Student: The target is small ribosomal subunit protein eS17 from Nitrososphaerota.

Target sequence: MGKVRTRKVKVLAKEILERYPNEISRSFEENKTLAGKLLKGQVSKKLRNRVAGYLTALAKRLEEKQKKEAESVTTSEEGLGLKEGTI

Starting nanobody: QVQLQESGGGLVQPGGSLRLSCAASGRTISGYNASWFRQAPGKEREFVATATGIGGSTFYADSVQGRFTVSRDNAKNTVYLQMNSLKPEDTAVYYCAIGDVFRSIREPDYWGQGTQVTVSS

Predicted structure:
Amino acid sequence: MGKVRTRKVKVLAKEILERYPNEISRSFEENKTLAGKLLKGQVSKKLRNRVAGYLTALAKRLEEKQKKEAESVTTSEEGLGLKEGTI
Amino acid sequence: QVQLQESGGGLVQPGGSLRLSCAASGRTISGYNASWFRQAPGKEREFVATATGIGGSTFYADSVQGRFTVSRDNAKNTVYLQMNSLKPEDTAVYYCAIGDVFRSIREPDYWGQGTQVTVSS
């Protein structure tokens, strides 16, 4: 369960996700640049970096989940140790 | 109301190619995983390919890896499946599907009606 600042990070990240999902990547530096452009003048550098970190972590977790789901070793066996949490 | 409409299916000889299209309406596909599944007669529906809604990654079932290419054009609200080097085993009804990026790519939210692909001499 997150703090109020954590909820604000999630809200901003979700807005970026909804509008520019294909620009989000697994690279923190790329996501920091993206968040800086989209949130310019709206948030502090600290909040921007937290948004970028959230997007980076999300992209990595989703890719790992989706890679496993695509493999012949199916999601029916994934209850044992899926590293990425459910969001 | 989300609707997905597949097209491009047909009869093709082994070794041939087809390009399937899936036009979405009622909702943008931006932010959704876009997938193709197929179902041969008497078999369960199986995963074929996904173009992810985040990060732009693609994933394929082993049986089509290297032969099929999934892509998406969010501006046209359309998903594509390029099928090369087709084999008789690829004969099936092909379904387009989209799902929220947090859902399993094997359990999409919305499905199309399907388009028949037949690979035969």

All structures and binding outcomes here are computed, not measured.

Numbering each chain sequentially, what does Gly31→Asn + Asp100→Asn do in the binder?

Tutor: It is predicted to be damaging. In the parent sequence, our best so far, Gly31 in CDR1 only grazes target Pro21, and Asp100 in CDR3 has no steady partner. The candidate has no reliable pose, so contacts cannot explain the loss.

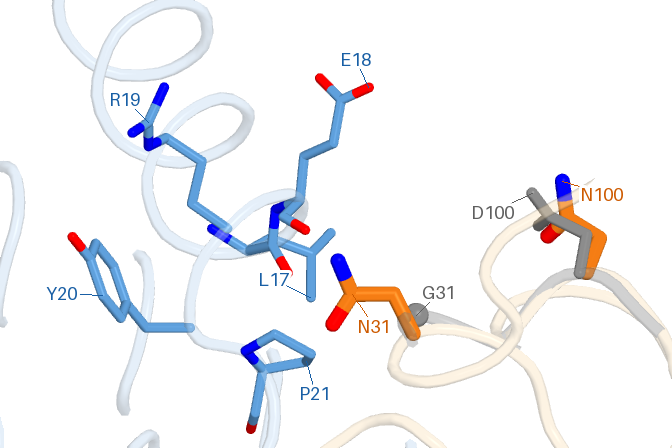
Gly31→Asn + Asp100→Asn overlaid on the parent pose near target Glu18 and Pro21, with old side chains gray, new ones orange and target residues blue. Dashes in these pictures mark polar contacts in a single prediction; the discussion ignores those that don't recur across predictions.

Student: What about Asn33→Lys + Ile54→His?

Tutor: That comes out behind in the prediction. Asn33 brushes target Gln66, while Ile54 in CDR2 rests against target Leu17, Ile24 and Leu62. Polar histidine may suit that hydrophobic patch poorly, but the new placement is uncertain and either mutation could be responsible.

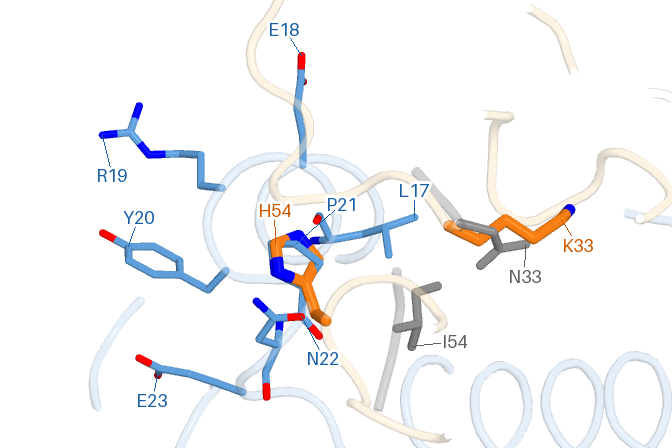
Asn33→Lys + Ile54→His overlaid on the parent pose near target Leu17, Pro21 and Asn22.

Student: And Ile54→Glu alone?

Tutor: It is expected to reduce affinity greatly. No dependable pose remains, plausibly because burying a charge among those hydrophobic target residues strips away its water without supplying a partner.

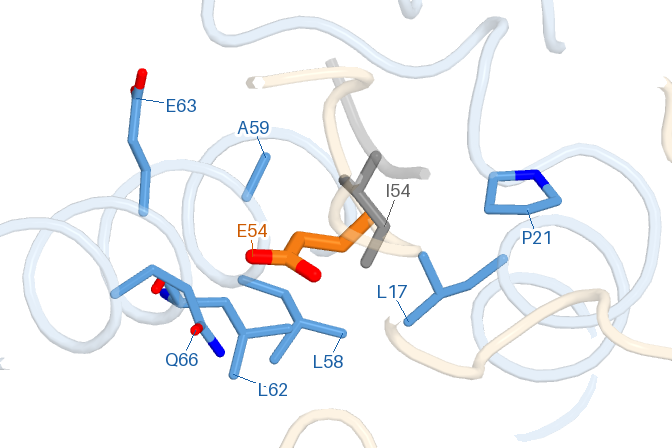
Ile54→Glu with target Leu17, Leu58 and Leu62.

Student: How does Gly53→Gln + Ile54→Phe + Phe102→Tyr fare?

Tutor: It is computed to be unfavorable. Gly53 skims target Pro21 and Asn22, and Phe102 in CDR3 lies against target Leu17, Leu58 and Leu62. All three replacements add bulk and might crowd the site, though there is no trustworthy pose to confirm it.

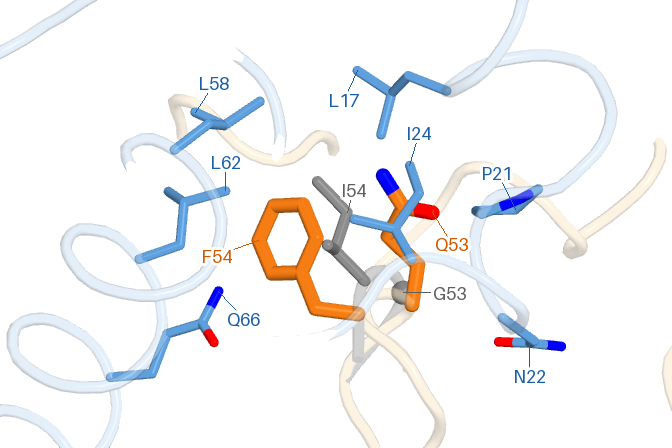
Gly53→Gln + Ile54→Phe overlaid on the parent pose near target Pro21, Asn22 and Leu62.

Student: Gly31→Asn + Thr52→Pro + Ile54→Leu?

Tutor: This is predicted to be harmful, and its placement is unclear. Thr52 in CDR2 just reaches target Gln66 in the parent sequence. Proline could distort that loop, and leucine branches differently from isoleucine, but the effects cannot be separated.

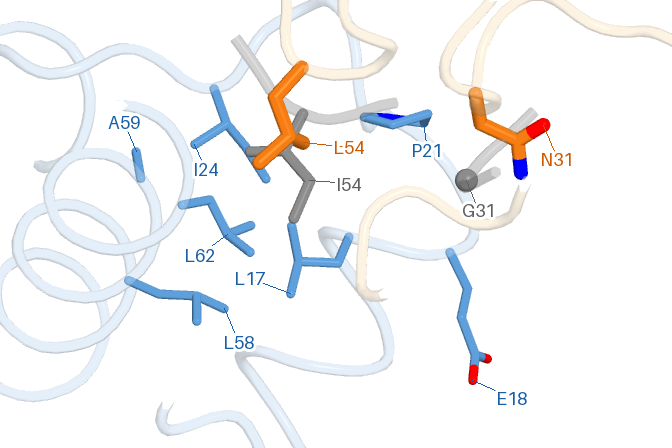
Gly31→Asn + Ile54→Leu with target Leu17, Pro21 and Leu62.

Student: What happens with Gly31→Ala + Asn33→Arg + Gly55→Asn?

Tutor: It comes out behind in the prediction. All three original residues touch the target lightly, Gly55 of CDR2 at target Pro21 and Ile24. Without a reliable new pose, the cause stays open.

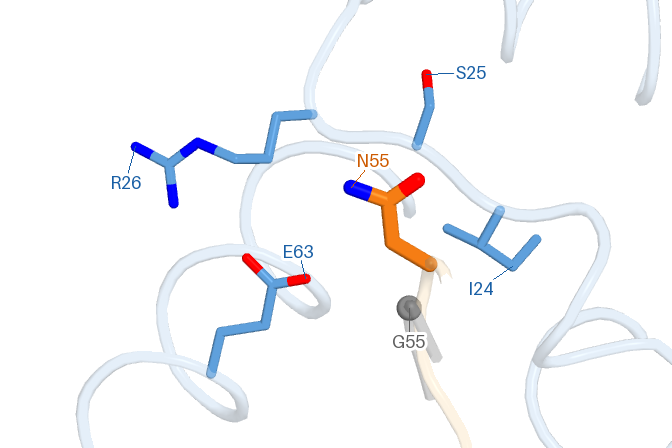
Gly55→Asn with target Ile24, Ser25 and Arg26.

Student: And Gly31→Thr + Gly53→Pro?

Tutor: The pair is predicted to be advantageous and enters the parent sequence. Where the glycines hardly reached, Thr31 now meets target Pro21, and Pro53 sits against target Pro21 and Asn22. These compact side chains probably fill empty space, and proline may also steady CDR2, though neither earns the credit alone.

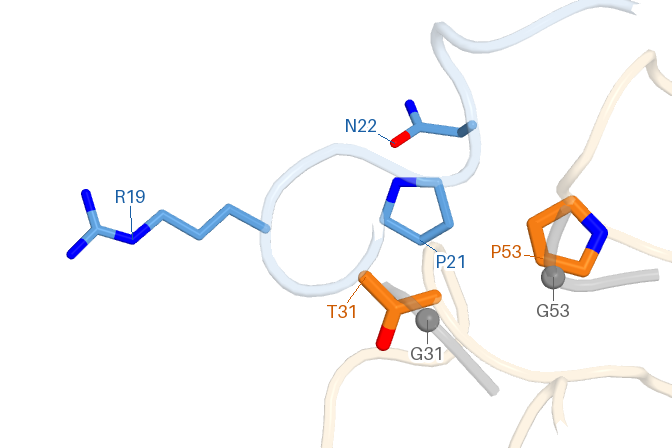
Gly31→Thr + Gly53→Pro with target Arg19, Pro21 and Asn22.

Student: What does Thr31→Ile + Gly55→Arg + Val101→Gly do?

Tutor: It is computed to be strongly unfavorable. In the parent sequence, Thr31 contacts target Pro21, Gly55 shares a backbone-to-backbone hydrogen bond with target Ile24, and Val101 grazes target Leu62 and Gln66. The candidate cannot be placed with confidence, so which change matters is unknown.

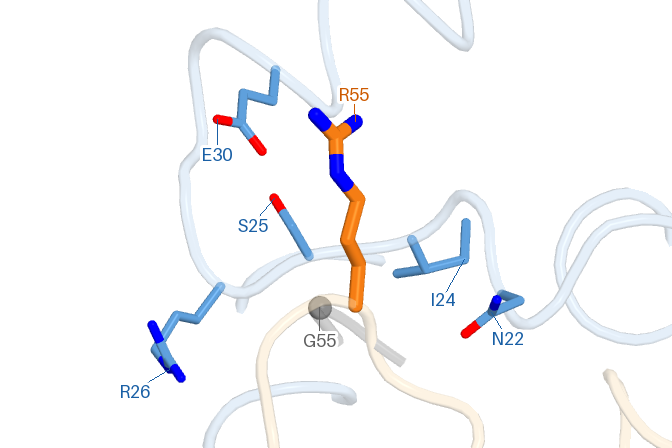
Gly55→Arg with target Ile24, Arg26 and Glu30.

Student: Thr52→Asp + Arg106→Ser?

Tutor: That is predicted to be very damaging, leaving no convincing pose. Arg106 in CDR3 lies along target Glu69 and Val73, which serine may be too short to reach. Aspartate also brings a charge near target Gln66, another possible cost.

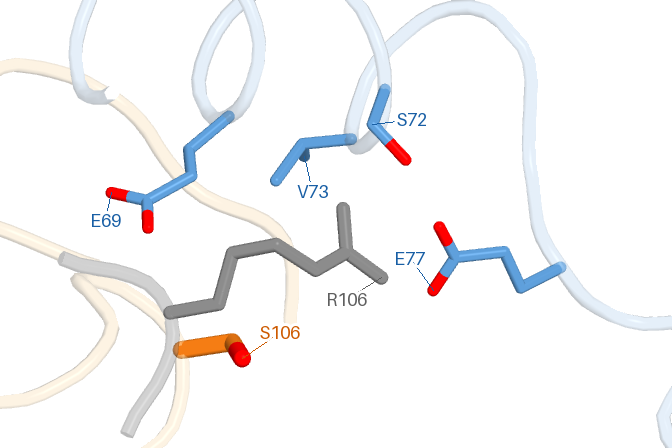
Arg106→Ser overlaid on the parent pose near target Glu69 and Val73.

Student: How about Thr31→Gln + Phe102→Leu?

Tutor: It is expected to enhance affinity greatly, and both mutations are kept. Gln31 retains the contact with target Pro21 and adds a hydrogen bond to the backbone of target Arg19. Leu102 meets target Leu17 and Leu62 as phenylalanine did, while binder Val101 now reaches Leu17 too. The smaller hydrophobic side chain may let CDR3 settle closer, but its share of the gain is unknown.

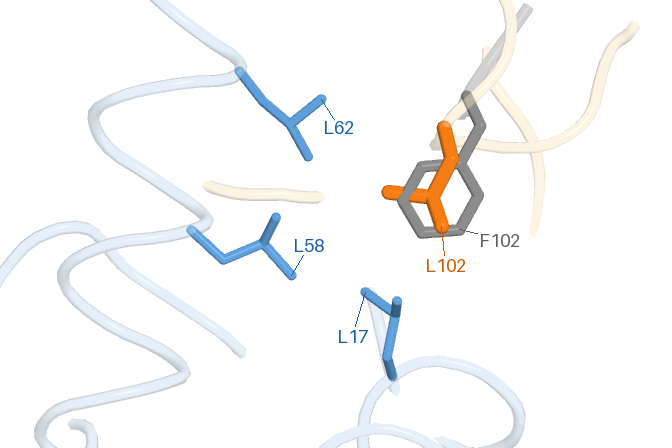
Phe102→Leu with target Leu17, Leu58 and Leu62.

Student: And Asn33→Ile + Phe59→His?

Tutor: This comes out far behind in the prediction. Position 33 still only brushes target Gln66. Phe59 in CDR2 covers target Glu63, Gln66 and Lys67, whereas histidine trades Glu63 for Ala70. Although binder Thr52 and Ser57 gain contacts, Ile54 loses target Leu17, Pro21 and Ile24, which may be the greater cost.

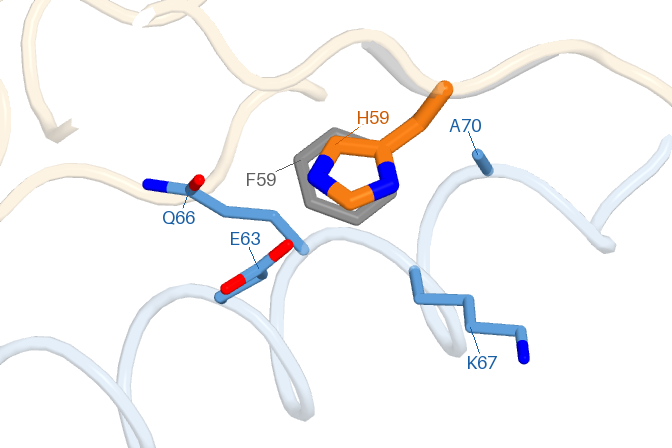
Phe59→His near target Glu63, Gln66, Lys67 and Ala70, with the old binder overlaid on the new pose.

Student: What comes of Thr52→Asn + Pro53→Leu?

Tutor: It is predicted to be harmful. Asn52 gains a hydrogen bond to target Gln66, and Leu53 keeps proline's partners. However, binder Ser57 loses its hydrogen bond to target Arg26, and Leu102 leaves target Leu17. Those losses, or a looser loop, may outweigh the added contacts.

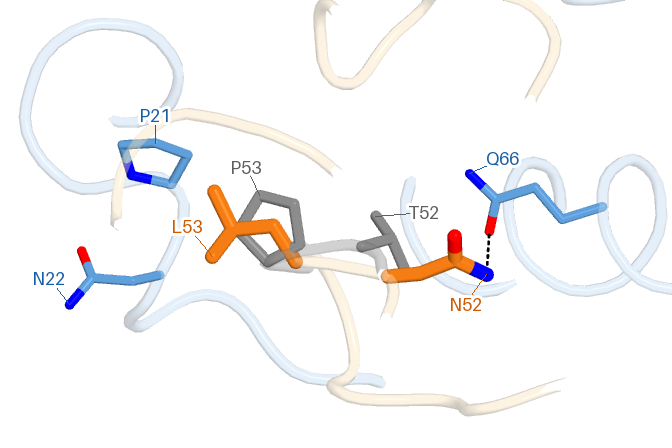
Thr52→Asn + Pro53→Leu with target Pro21, Asn22 and Gln66.

Student: Gly55→Tyr alone?

Tutor: It is computed to be favorable and joins the parent sequence. Glycine's backbone bond to target Ile24 gives way to a ring lying against target Ile24, Ser25, Arg26, Ala59 and Glu63, plus a hydrogen bond to the backbone of target Lys60. Bridging that loop and helix apparently outweighs the costs: binder Gln31 loses its hydrogen bond, Ile54 loses some packing, and Asp100 approaches the like charge of target Glu18.

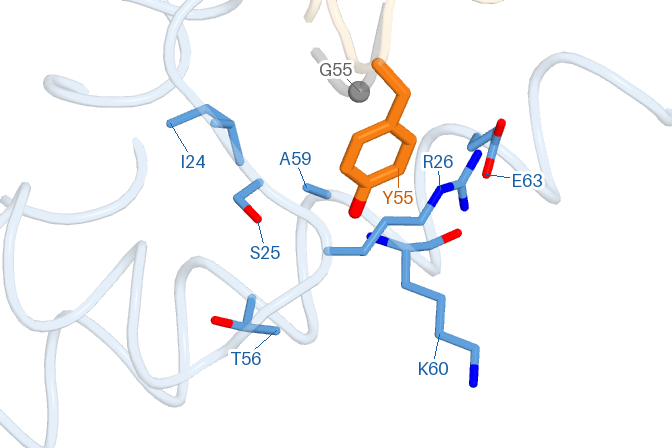
Gly55→Tyr with target Ile24, Arg26, Lys60 and Glu63.

Student: What about Ile54→Pro + Asp100→Ile + Leu102→Met?

Tutor: It is expected to reduce affinity sharply, and no reliable pose emerges. In the parent sequence, Ile54 contacts target Leu17 and Leu62, and Leu102 contacts target Lys14 and Glu18. Disturbing these may overwhelm any relief from removing the charge of Asp100.

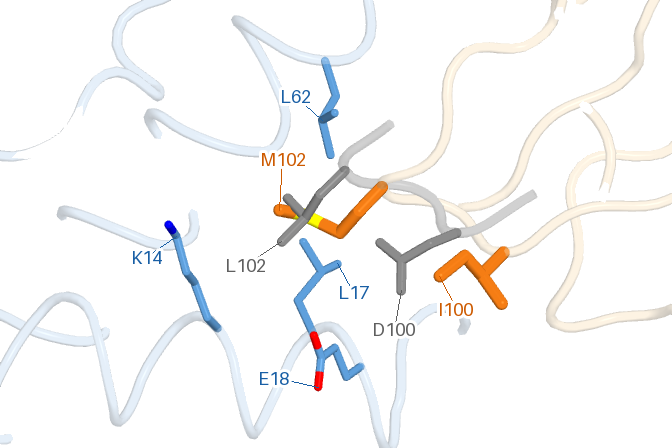
Asp100→Ile + Leu102→Met with target Lys14, Leu17 and Glu18.

Student: And Asp100→Asn + Ser104→Trp?

Tutor: That is predicted to be very harmful. Asparagine should ease repulsion from target Glu18, but bulky tryptophan replaces a serine that hydrogen-bonds to target Glu69. The pose is uncertain, so neither mutation can be singled out.

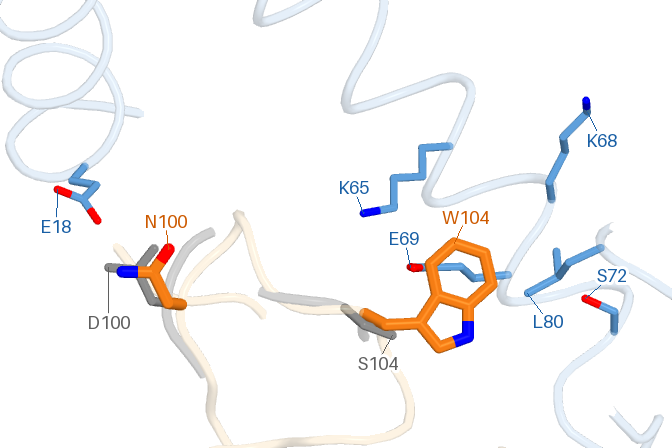
Asp100→Asn + Ser104→Trp overlaid on the parent pose near target Glu18 and Glu69.

Student: How does Gln31→Arg + Leu102→Arg do?

Tutor: It comes out far behind in the prediction. Arg102 forms a salt bridge with target Glu18, but the binder shifts, moving position 31 from target Pro21 to Asn22. Binder Pro53 loses both of those partners, and Ile54 loses target Leu17. The charge pair seems a poor exchange for that packing.

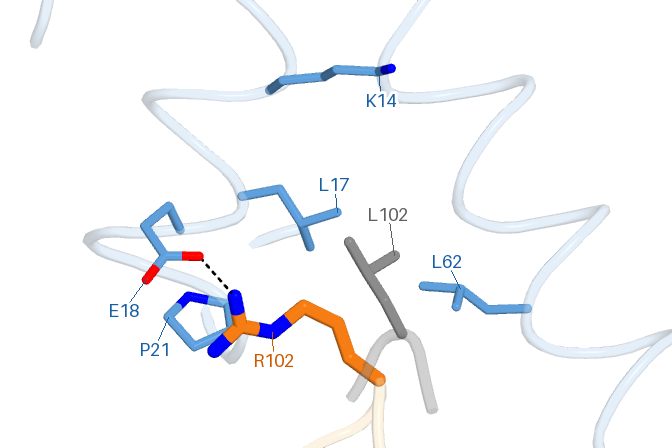
Leu102→Arg with target Leu17, Glu18 and Pro21.

Student: Gln31→Thr + Thr52→Ser + Tyr55→Phe?

Tutor: Together they are predicted to be helpful, and all are carried forward. Thr31 keeps the contact with target Pro21. Ser52 hydrogen-bonds to target Gln66, which threonine only grazed, and binder Asn33 now bonds to it too. Phe55 lacks tyrosine's hydrogen bond but covers the same site, suggesting that the ring matters more than the hydroxyl. Binder Ile54 gives up target Leu17 and gains Pro21 and Ala59.

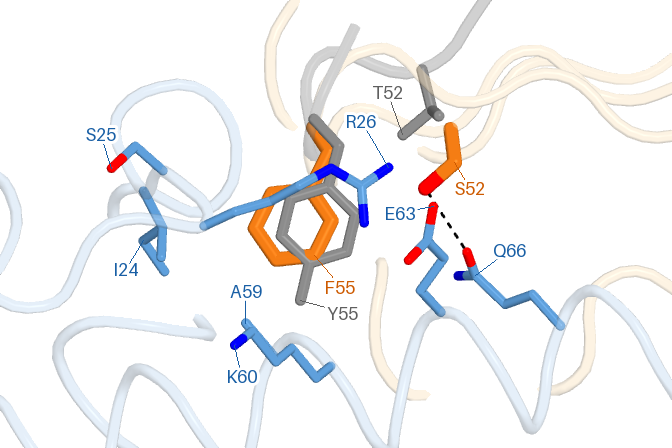
Thr52→Ser + Tyr55→Phe with target Ile24, Arg26, Lys60 and Gln66.

Student: What about Pro53→Gly + Ile54→Leu + Arg106→Tyr?

Tutor: It is computed to be unfavorable. Gly53 hardly reaches target Pro21 and Asn22, and Leu54 swaps target Ala59 for Leu17. Arg106 hydrogen-bonds to the backbone of target Glu69 and Ala70, while tyrosine keeps only the bond to Glu69. Lost packing and a more flexible CDR2 may contribute, despite new contacts from binder Val101 and Ser104.

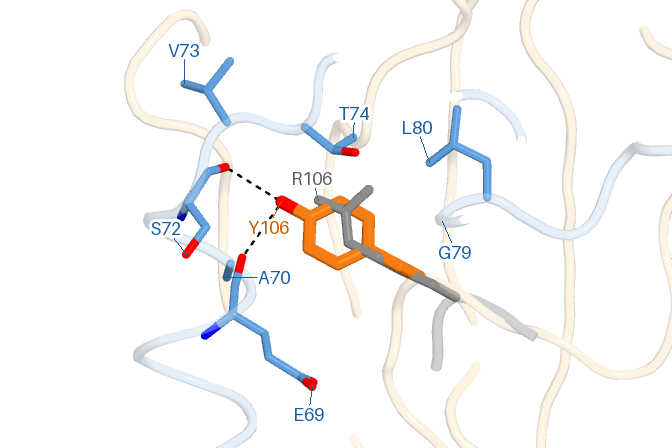
Arg106→Tyr with target Glu69, Ala70 and Thr74.

Student: Which design is best overall?

Tutor: The one carrying Gly31→Thr + Thr52→Ser + Gly53→Pro + Gly55→Phe + Phe102→Leu. It comes out far ahead of the start in the prediction, with a confidently modelled interface.

Its sequence: QVQLQESGGGLVQPGGSLRLSCAASGRTISTYNASWFRQAPGKEREFVATASPIFGSTFYADSVQGRFTVSRDNAKNTVYLQMNSLKPEDTAVYYCAIGDVLRSIREPDYWGQGTQVTVSS

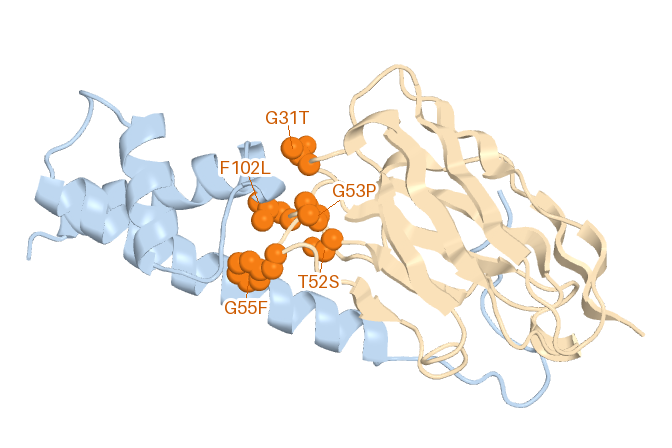
The whole final complex, with the target pale blue, the binder pale orange and side chains that differ from the start as orange spheres.

Student: What does this target want from a binder?

Tutor: The predictions favor an aromatic ring at binder position 55, between the target's Ile24–Arg26 loop and the helix bearing Ala59 and Glu63. Around target Pro21, they favor proline at 53 and threonine or glutamine at 31. Aliphatic side chains suit the hydrophobic patch, with Ile54 on target Leu62 and Leu102 on target Leu17.

Along the target helix, small polar binder residues supply hydrogen bonds: Asn33 and Ser52 to Gln66, and Ser57 to Glu63. Binder Phe59, Ile105, Arg106 and framework Phe47 cover the stretch from target Gln66 to Ser72, though none is tested alone.

The clearest thing to avoid is a negative charge at 54. Candidates that replace Phe59, Asp100, Ser104 or Arg106, or put arginine at 102, also fall behind, always alongside other mutations. Overall, the predictions favor preserving close packing over gaining a salt bridge or hydrogen bond at its expense.